# Side-chain changes in a minibinder against a radical SAM protein

The target is a radical SAM protein from Pseudomonadota, or possibly one domain of it: MFSMVEIEVNSRCNRRCDYCPNVIEPRKAPKMMKPEQFERILDRLVEADFSGRLSYHFYNEPLLHPKLPDFVGRVRERLPRVRQILYSNGDFLTDEKYHLLHERGIERFIITQHDGNPGEPKPNLVWLTPQLLKLTSRAGTVEAGPPVAPGVSCFAPSDMLIITITGNVVLCYEDSREEVVMGNVFDTPIMDIWMSPAFRAAREALTDGDRTVSEICRRCNNRAHQTSEAFDYVL

The starting design is a 70-residue minibinder: GEETKEALELARYKSKFKFEDIFLALFVALHKAKKAGDEEAAKAVRKAYREVDREYKRINREFIAMIKAQ

Predicted structure:
Amino acid sequence: MFSMVEIEVNSRCNRRCDYCPNVIEPRKAPKMMKPEQFERILDRLVEADFSGRLSYHFYNEPLLHPKLPDFVGRVRERLPRVRQILYSNGDFLTDEKYHLLHERGIERFIITQHDGNPGEPKPNLVWLTPQLLKLTSRAGTVEAGPPVAPGVSCFAPSDMLIITITGNVVLCYEDSREEVVMGNVFDTPIMDIWMSPAFRAAREALTDGDRTVSEICRRCNNRAHQTSEAFDYVL
Amino acid sequence: GEETKEALELARYKSKFKFEDIFLALFVALHKAKKAGDEEAAKAVRKAYREVDREYKRINREFIAMIKAQ
Repeated sequence: MFSMVEIEVNSRCNRRCDYCPNVIEPRKAPKMMKPEQFERILDRLVEADFSGRLSYHFYNEPLLHPKLPDFVGRVRERLPRVRQILYSNGDFLTDEKYHLLHERGIERFIITQHDGNPGEPKPNLVWLTPQLLKLTSRAGTVEAGPPVAPGVSCFAPSDMLIITITGNVVLCYEDSREEVVMGNVFDTPIMDIWMSPAFRAAREALTDGDRTVSEICRRCNNRAHQTSEAFDYVL
Repeated sequence: GEETKEALELARYKSKFKFEDIFLALFVALHKAKKAGDEEAAKAVRKAYREVDREYKRINREFIAMIKAQ
């Protein structure tokens, strides 16, 4: 059963980081998720009885969405057991915005400082440099290294449900081009998508270390999802 | 050691997959009950789902505790 949900609430980022797929090939998608689309996703999460971690990250800066505080508040109202995590570059995270988002339901702020200069300490906020990303989380650092060796397990598709701005569920957050779509939450209940033969077969194969399930997995060099301990720093 | 952690992580995810087999069977039963308009059967299946989910979460937490103790 998935324990983490990512929702791409907008498709844009204000930074041009060398290791961001959205800089290398910009996403061809709507700029902003409409409030009514977000509510439809919440309907799907309520149907699934989801109570894990939720974040607003894909290859975007979620603070660029003017209604993000409203979305956060709606999640707390409709899914009060869900733990909300904000991943952001921090460029638009003023003290006022921090307090508003925390009040509305963000439990933890994970701020990636691409310049290596962390900002002022705050409660419930973790500053990550690019160097720390290599050790503790999904690789926000893309190195030109070889694919993960054959036979090494990948647990990402077993832990995470990734919903893109058009409502597509992709196999993994590494699929910035949406090459491996498992279904669409605007057409299909989340549990129908999660329990589909294709998604279950991919999870089973990757758990056993068979990365030939897709071209994305075959060429992937992300080593973050070989242990559950990789995400302990978040909470 | 690290080899023990890796083995426990693999066992944990294989356990999660076995629970998915149970959830899939319950999910199919729920769909059949709803399609038949059998609200009493649907209620019973949802109850069973919640009980299995509670046990899954308990076992998953035990695995995580064993991994951290390594």

The site combines helices and loops of the target. It offers nonpolar side chains at Phe155, Met191 and Met195, among charged ones such as Asp159, Arg200, Arg203 and Asp208. The binder lays its first helix across this surface, from Lys5 to Phe27.

All structures and rankings here come from computation, and none reflects a measured affinity.

## 1. Glu20Phe

Binder Glu20, on the first helix, forms salt bridges with target Arg200 and Arg203, hydrogen-bonds to Trp194 and rests against Met195. With phenylalanine, the design comes out far behind the start in the prediction.

The model cannot place this variant reliably. A likely reason is that the ring can neither pair with the arginines nor take over the hydrogen bond.

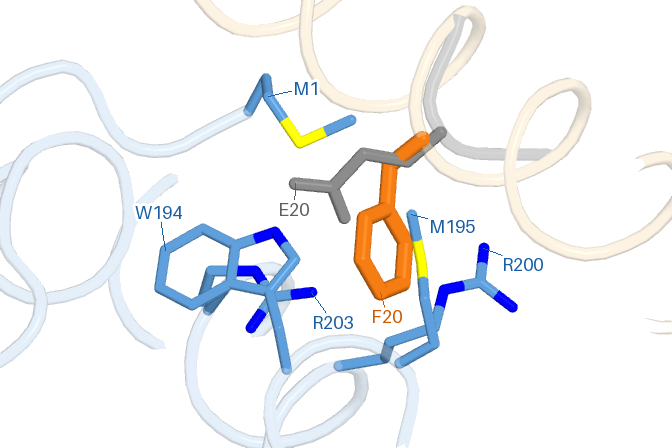
Glu20Phe overlaid on the earlier pose, with the old side chain gray, the new one orange, and target Met1, Trp194, Met195, Arg200 and Arg203 blue. Only one of the repeated predictions is pictured each time, with dashes for its possible hydrogen bonds; the text goes by what most predictions agree on, which may be fewer bonds.

## 2. Glu20Ile

Isoleucine replaces the same glutamate, the partner of target Trp194, Arg200 and Arg203. The predicted effect is strongly negative.

Again no dependable pose emerges. Two differently shaped nonpolar residues fare alike, which suggests that the missing carboxylate matters more than the shape of its replacement.

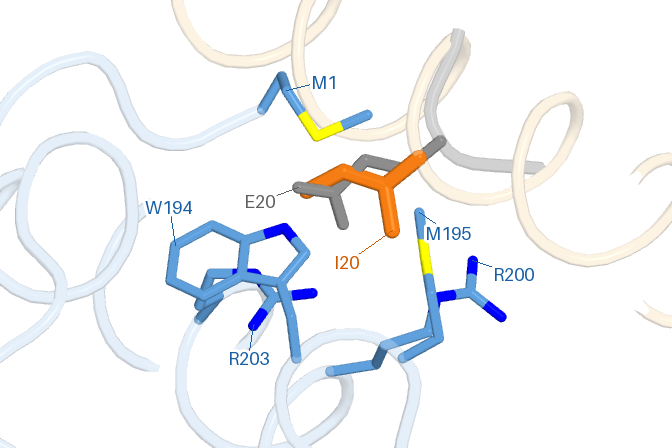
Glu20Ile overlaid on the earlier pose, beside target Trp194, Met195, Arg200 and Arg203.

## 3. Glu9Leu

Binder Glu9 lies against target Phe155, Thr227 and Ser228, with hydrogen bonds to Thr227 and to both the side chain and backbone of Ser228. The leucine variant ranks lower than the start.

Leu9 still touches target Phe155 and Thr227, and binder Tyr56 gains a hydrogen bond to the backbone of target Met1. Losing the glutamate's bonds to the loop probably outweighs that gain.

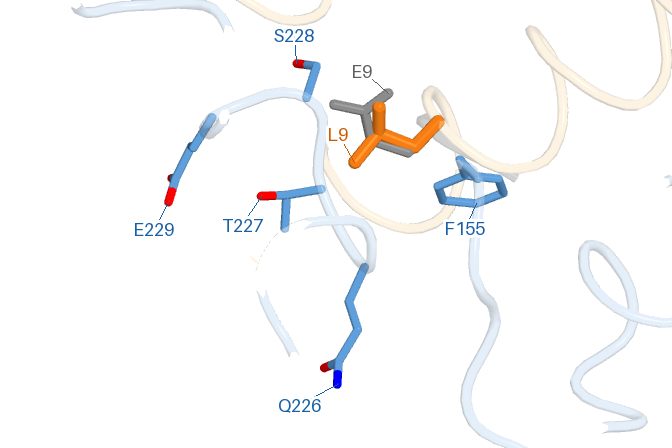
Glu9Leu with target Phe155 and the stretch from Gln226 to Glu229.

## 4. Glu9Phe

This change puts an aromatic ring where Glu9 meets target Phe155 and bonds to Thr227 and Ser228. By the model, the variant is less likely to bind, so the start remains the running best.

Phe9 contacts target Phe155, Thr227 and also Phe231, and the bond from binder Tyr56 to target Met1 appears again. Extra nonpolar contact seems a poor exchange for hydrogen bonding to this loop.

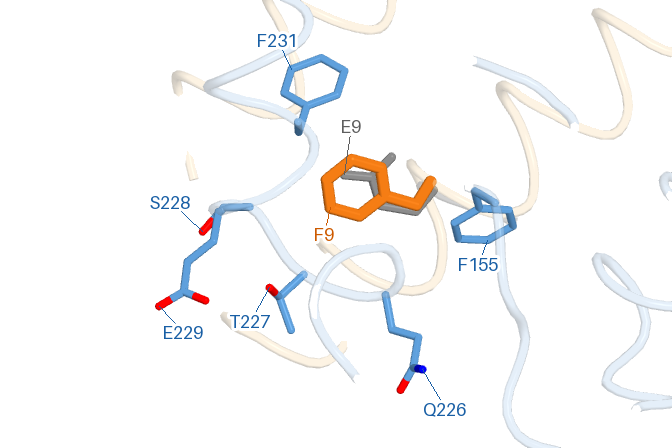
Glu9Phe among target Phe155, Thr227, Ser228 and Phe231.

## 5. Asp53Asn

Asp53, on the binder's second helix, has no lasting contact with the target. Asparagine comes out ahead in the prediction, and this variant becomes the running best.

Asn53 hydrogen-bonds to target Asp49. Nearby, binder Tyr49 settles against that aspartate and bonds to the backbone of target Ala48, while binder Lys57 bonds to target Ser51. Binder Glu9 loses its bond to target Thr227. Swapping an acid for an amide plausibly removes repulsion from target Asp49 and supplies a donor, letting the second helix engage.

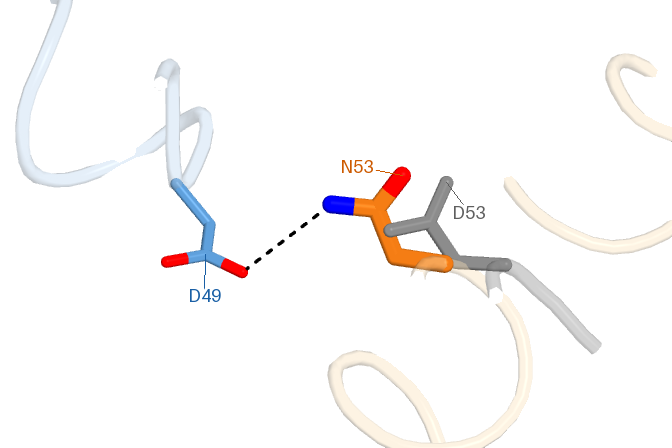
Asp53Asn next to target Asp49.

## 6. Phe27Arg

In the running best, binder Phe27 leans on target Met191. An arginine here ranks far lower.

The model finds no convincing placement for it. Arginine is flexible and charged, so it is probably a poor substitute for a flat nonpolar face against methionine.

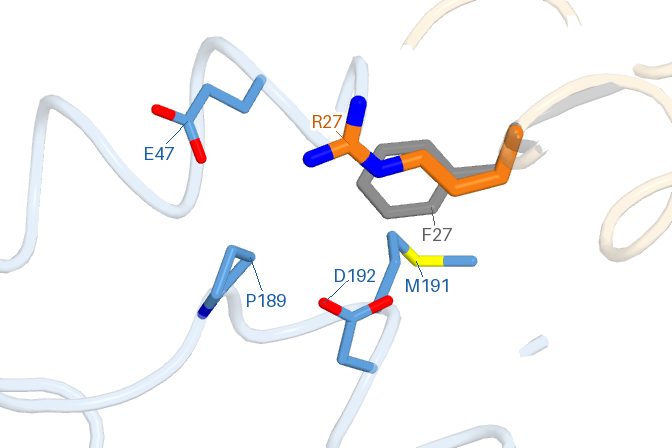
Phe27Arg overlaid on the earlier pose, with target Glu47, Pro189, Met191 and Asp192.

## 7. Tyr56Trp

Binder Tyr56, on the second helix, touches target Met1. Tryptophan leaves the prediction about level, and the running best keeps its tyrosine.

Trp56 has no persistent target contact, while binder Lys16 now lies against Met1. One contact may offset the other, or position 56 may simply contribute little.

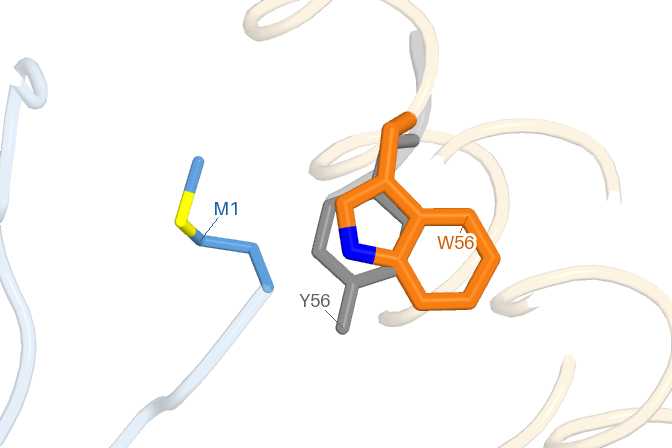
Tyr56Trp shown with target Met1.

## 8. Arg12Ser

Binder Arg12, on the first helix, only grazes target Asp159 and Ser228. Shortening it to serine has a large negative predicted effect.

No trustworthy pose results, and the arginine's faint contacts do not explain so large a drop. Its positive charge near Asp159 may matter, or serine may support the helix less well.

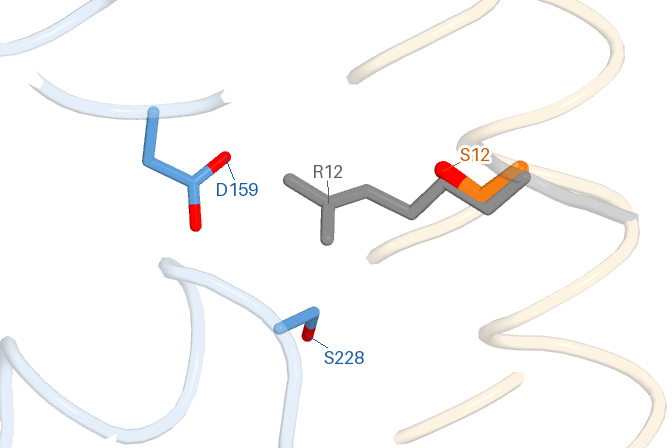
Arg12Ser with target Asp159 and Ser228.

## 9. Phe17Glu

Binder Phe17 covers Arg203, Glu204 and Thr207 on a target helix. With glutamate in its place, the design is much less likely to bind, by the model.

The variant's position on the target is uncertain. The change removes a broad packing surface and would put a negative charge near target Glu204, and either could be costly.

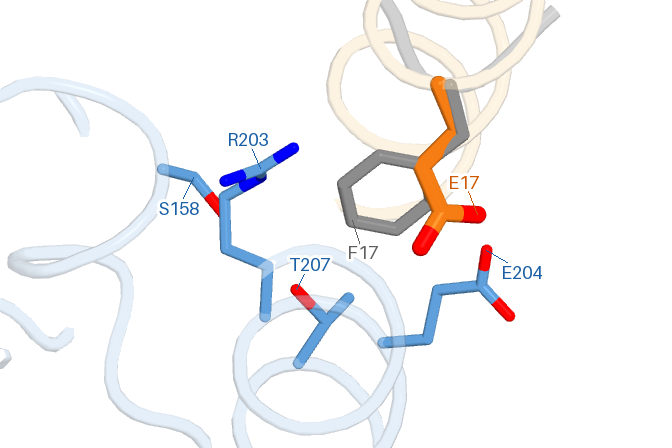
Phe17Glu overlaid on the earlier pose, near target Ser158, Arg203, Glu204 and Thr207.

## 10. Tyr13Phe

Binder Tyr13 sits against target Phe155, Ser158 and Asp159 and hydrogen-bonds to the aspartate. Phenylalanine, which lacks only the hydroxyl, comes out behind the running best in the prediction.

The ring keeps target Phe155 and Ser158 but trades Asp159 for Arg203, Glu204 and Thr207. Binder Phe17 shifts from target Arg203 and Thr207 to Arg200, and binder Lys14 loses its salt bridge to target Asp208, although Glu9 regains its bond to target Thr227. The hydroxyl appears to hold the ring toward Asp159.

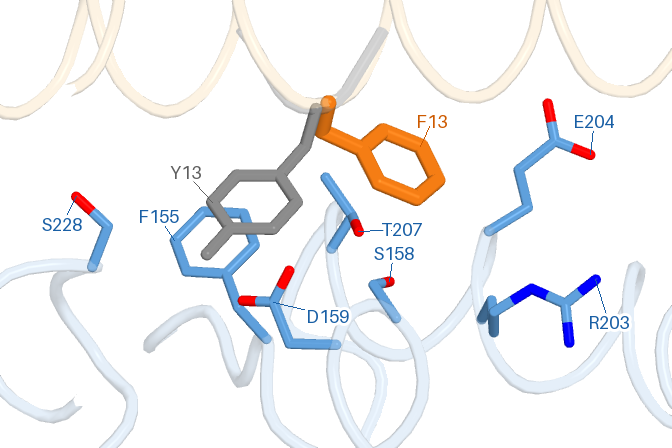
Tyr13Phe among target Phe155, Ser158, Asp159, Arg203, Glu204 and Thr207.

## 11. Leu24Phe

Binder Leu24, on the first helix, makes only glancing contact with target Met195 and Arg200. The predicted effect of phenylalanine is positive, and it joins Asn53 in the running best.

Phe24 packs against target Met191 and Met195. Binder Lys16 and Glu20 gain contact with target Met1, and Glu20 also presses on Trp194. Meanwhile binder Tyr56 leaves Met1 and Tyr49 loses its bond to target Ala48. The larger ring probably fills space that leucine leaves open, and methionines make good partners for aromatic faces.

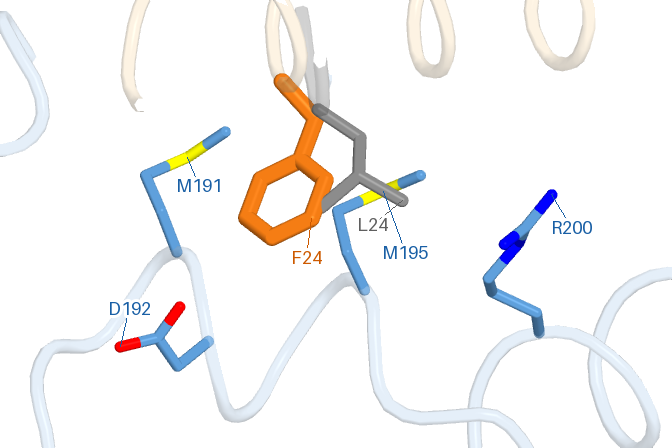
Leu24Phe beside target Met191, Asp192, Met195 and Arg200.

## 12. Tyr13Asn

A small amide replaces binder Tyr13, which still contacts target Phe155 and Ser158 and bonds to Asp159. The variant ranks far below the running best.

Asn13 touches target Phe155 and hydrogen-bonds to Ser228, leaving Ser158 and Asp159. Binder Glu20 gains a salt bridge to target Arg200, but Lys16 loses target Met1 and Lys68 loses its salt bridge to target Asp232. Asparagine is likely too short to span the surface that tyrosine covers.

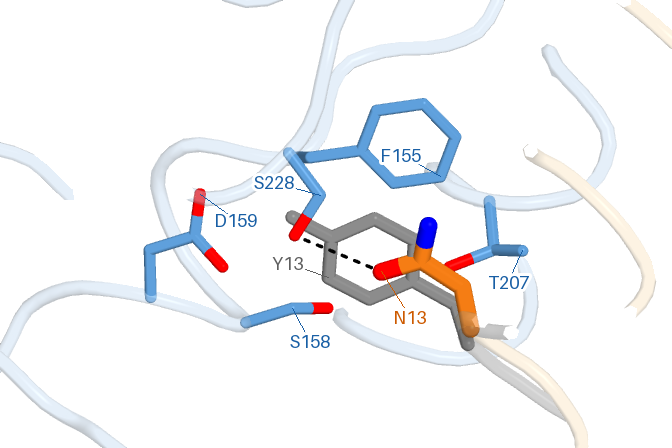
Tyr13Asn with target Phe155, Ser158, Asp159 and Ser228.

## 13. Tyr13Arg

The same tyrosine, with its ring on target Phe155 and Ser158 and its bond to Asp159, becomes arginine. In the prediction, this design falls far behind.

Arg13 forms a salt bridge with target Asp159 and keeps Phe155, but not Ser158. Binder Arg12 gains a bond to target Ser228, while Glu9 loses its packing on target Thr227 and Lys68 its pairing with target Asp232. Together, the replacements at position 13 suggest that it needs both a ring and a hydrogen-bond donor.

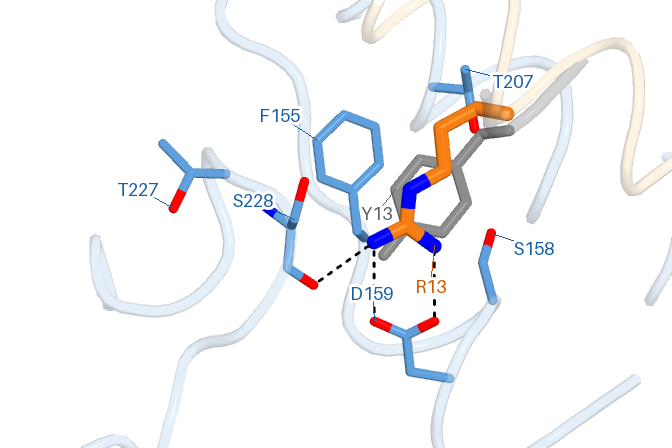
Tyr13Arg near target Phe155, Ser158, Asp159, Thr227 and Ser228.

## 14. Phe23Leu

Binder Phe23, on the first helix, rests on target Met1. By the model, leucine makes the design more likely to bind, and it is carried forward with Phe24 and Asn53.

Leu23 keeps the Met1 contact. Binder Phe27 now reaches target Pro189, and binder Tyr49 packs against target Ala48 and again bonds to its backbone. Binder Lys16 and Glu20 lose their salt bridges to target Asp159 and Arg203, respectively, and Glu20 its packing on Trp194. A smaller side chain may let this end of the binder settle closer, though these mixed shifts give no firm explanation.

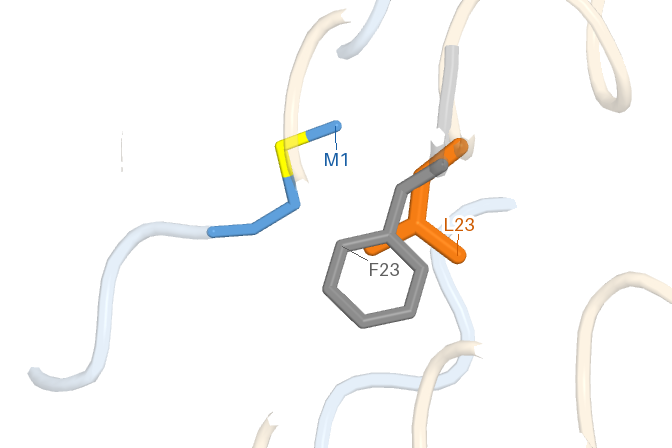
Phe23Leu next to target Met1.

## 15. Arg12Thr

Binder Arg12 now just brushes target Ser228. Threonine ranks much lower than the running best.

Thr12 holds no regular target contact. Binder Glu9, Leu23 and Tyr49 lose packing on target Ser228, Met1 and Met191, respectively, while binder Lys16 pairs with target Asp159 and Phe27 meets target Glu47. Like serine, threonine is uncharged and less suited to a helix than arginine, so the cost may be indirect.

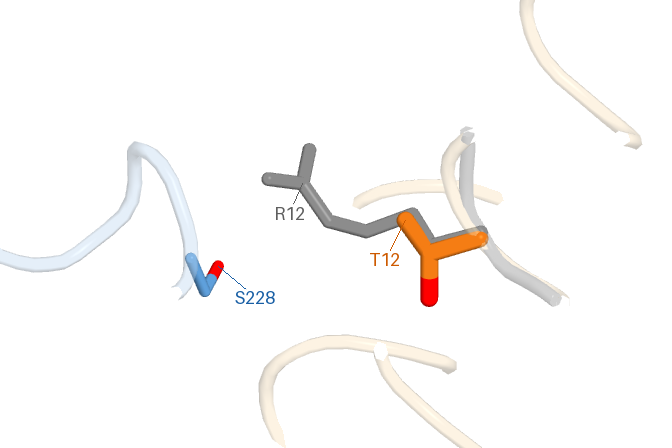
Arg12Thr shown with target Ser228.

## 16. Leu10Glu

Binder Leu10, on the first helix, lies against target Thr207. The predicted effect of glutamate is roughly neutral, and the change is not kept.

Glu10 makes no stable target contact. Binder Arg12 gains a salt bridge to target Asp159 and contact with Ser228, and binder Tyr13 trades packing on target Asp159 for Thr207. These adjustments may compensate for the missing leucine.

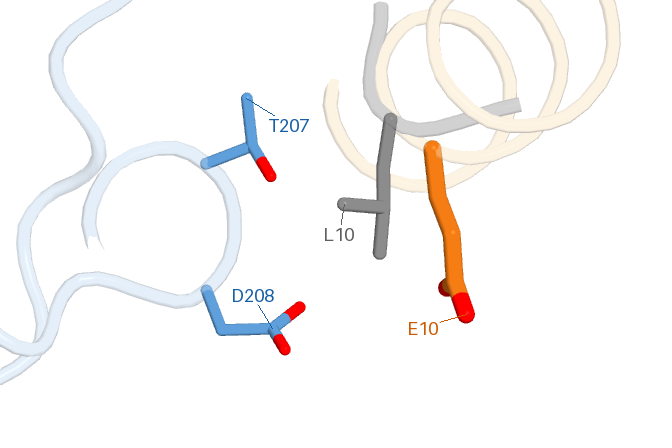
Leu10Glu with target Thr207 and Asp208.

## The final design

The best design overall carries Phe23Leu, Leu24Phe and Asp53Asn: GEETKEALELARYKSKFKFEDILFALFVALHKAKKAGDEEAAKAVRKAYREVNREYKRINREFIAMIKAQ

It ranks far higher than the start, and its interface is predicted with confidence.

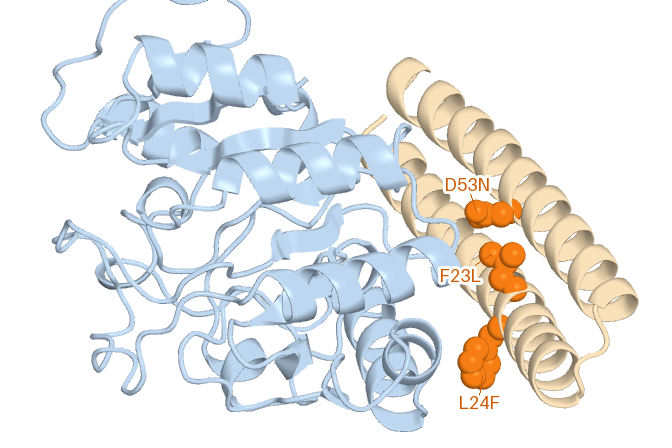
The final complex, with the target pale blue, the binder pale orange, and the side chains changed by Phe23Leu, Leu24Phe and Asp53Asn as orange spheres.

## What this target wants from a binder

The predictions favor a first helix that interleaves polar anchors with aromatic rings. Binder Glu9 bonds to target Ser228, Tyr13 combines packing on target Phe155 with a bond to Asp159, and Phe17 covers target Arg203, Glu204 and Thr207. Position 20 favors glutamate, which keeps its bond to target Trp194 in the final design even though its initial salt bridges are gone.

Further along, the model prefers phenylalanine at binder positions 24 and 27, over the target patch of Pro189, Met191 and Met195, and leucine rather than phenylalanine at 23, beside target Met1. On the second helix, it prefers a neutral amide to an acid at 53, opposite target Asp49. Binder positions 10 and 56 each tolerate the one replacement tried.

The predictions argue against nonpolar replacements for binder Glu9 or Glu20, glutamate at 17, arginine at 27, and giving up either the ring or the hydroxyl of Tyr13. They also disfavor serine or threonine in place of Arg12, a reminder that a residue with little direct contact can still matter.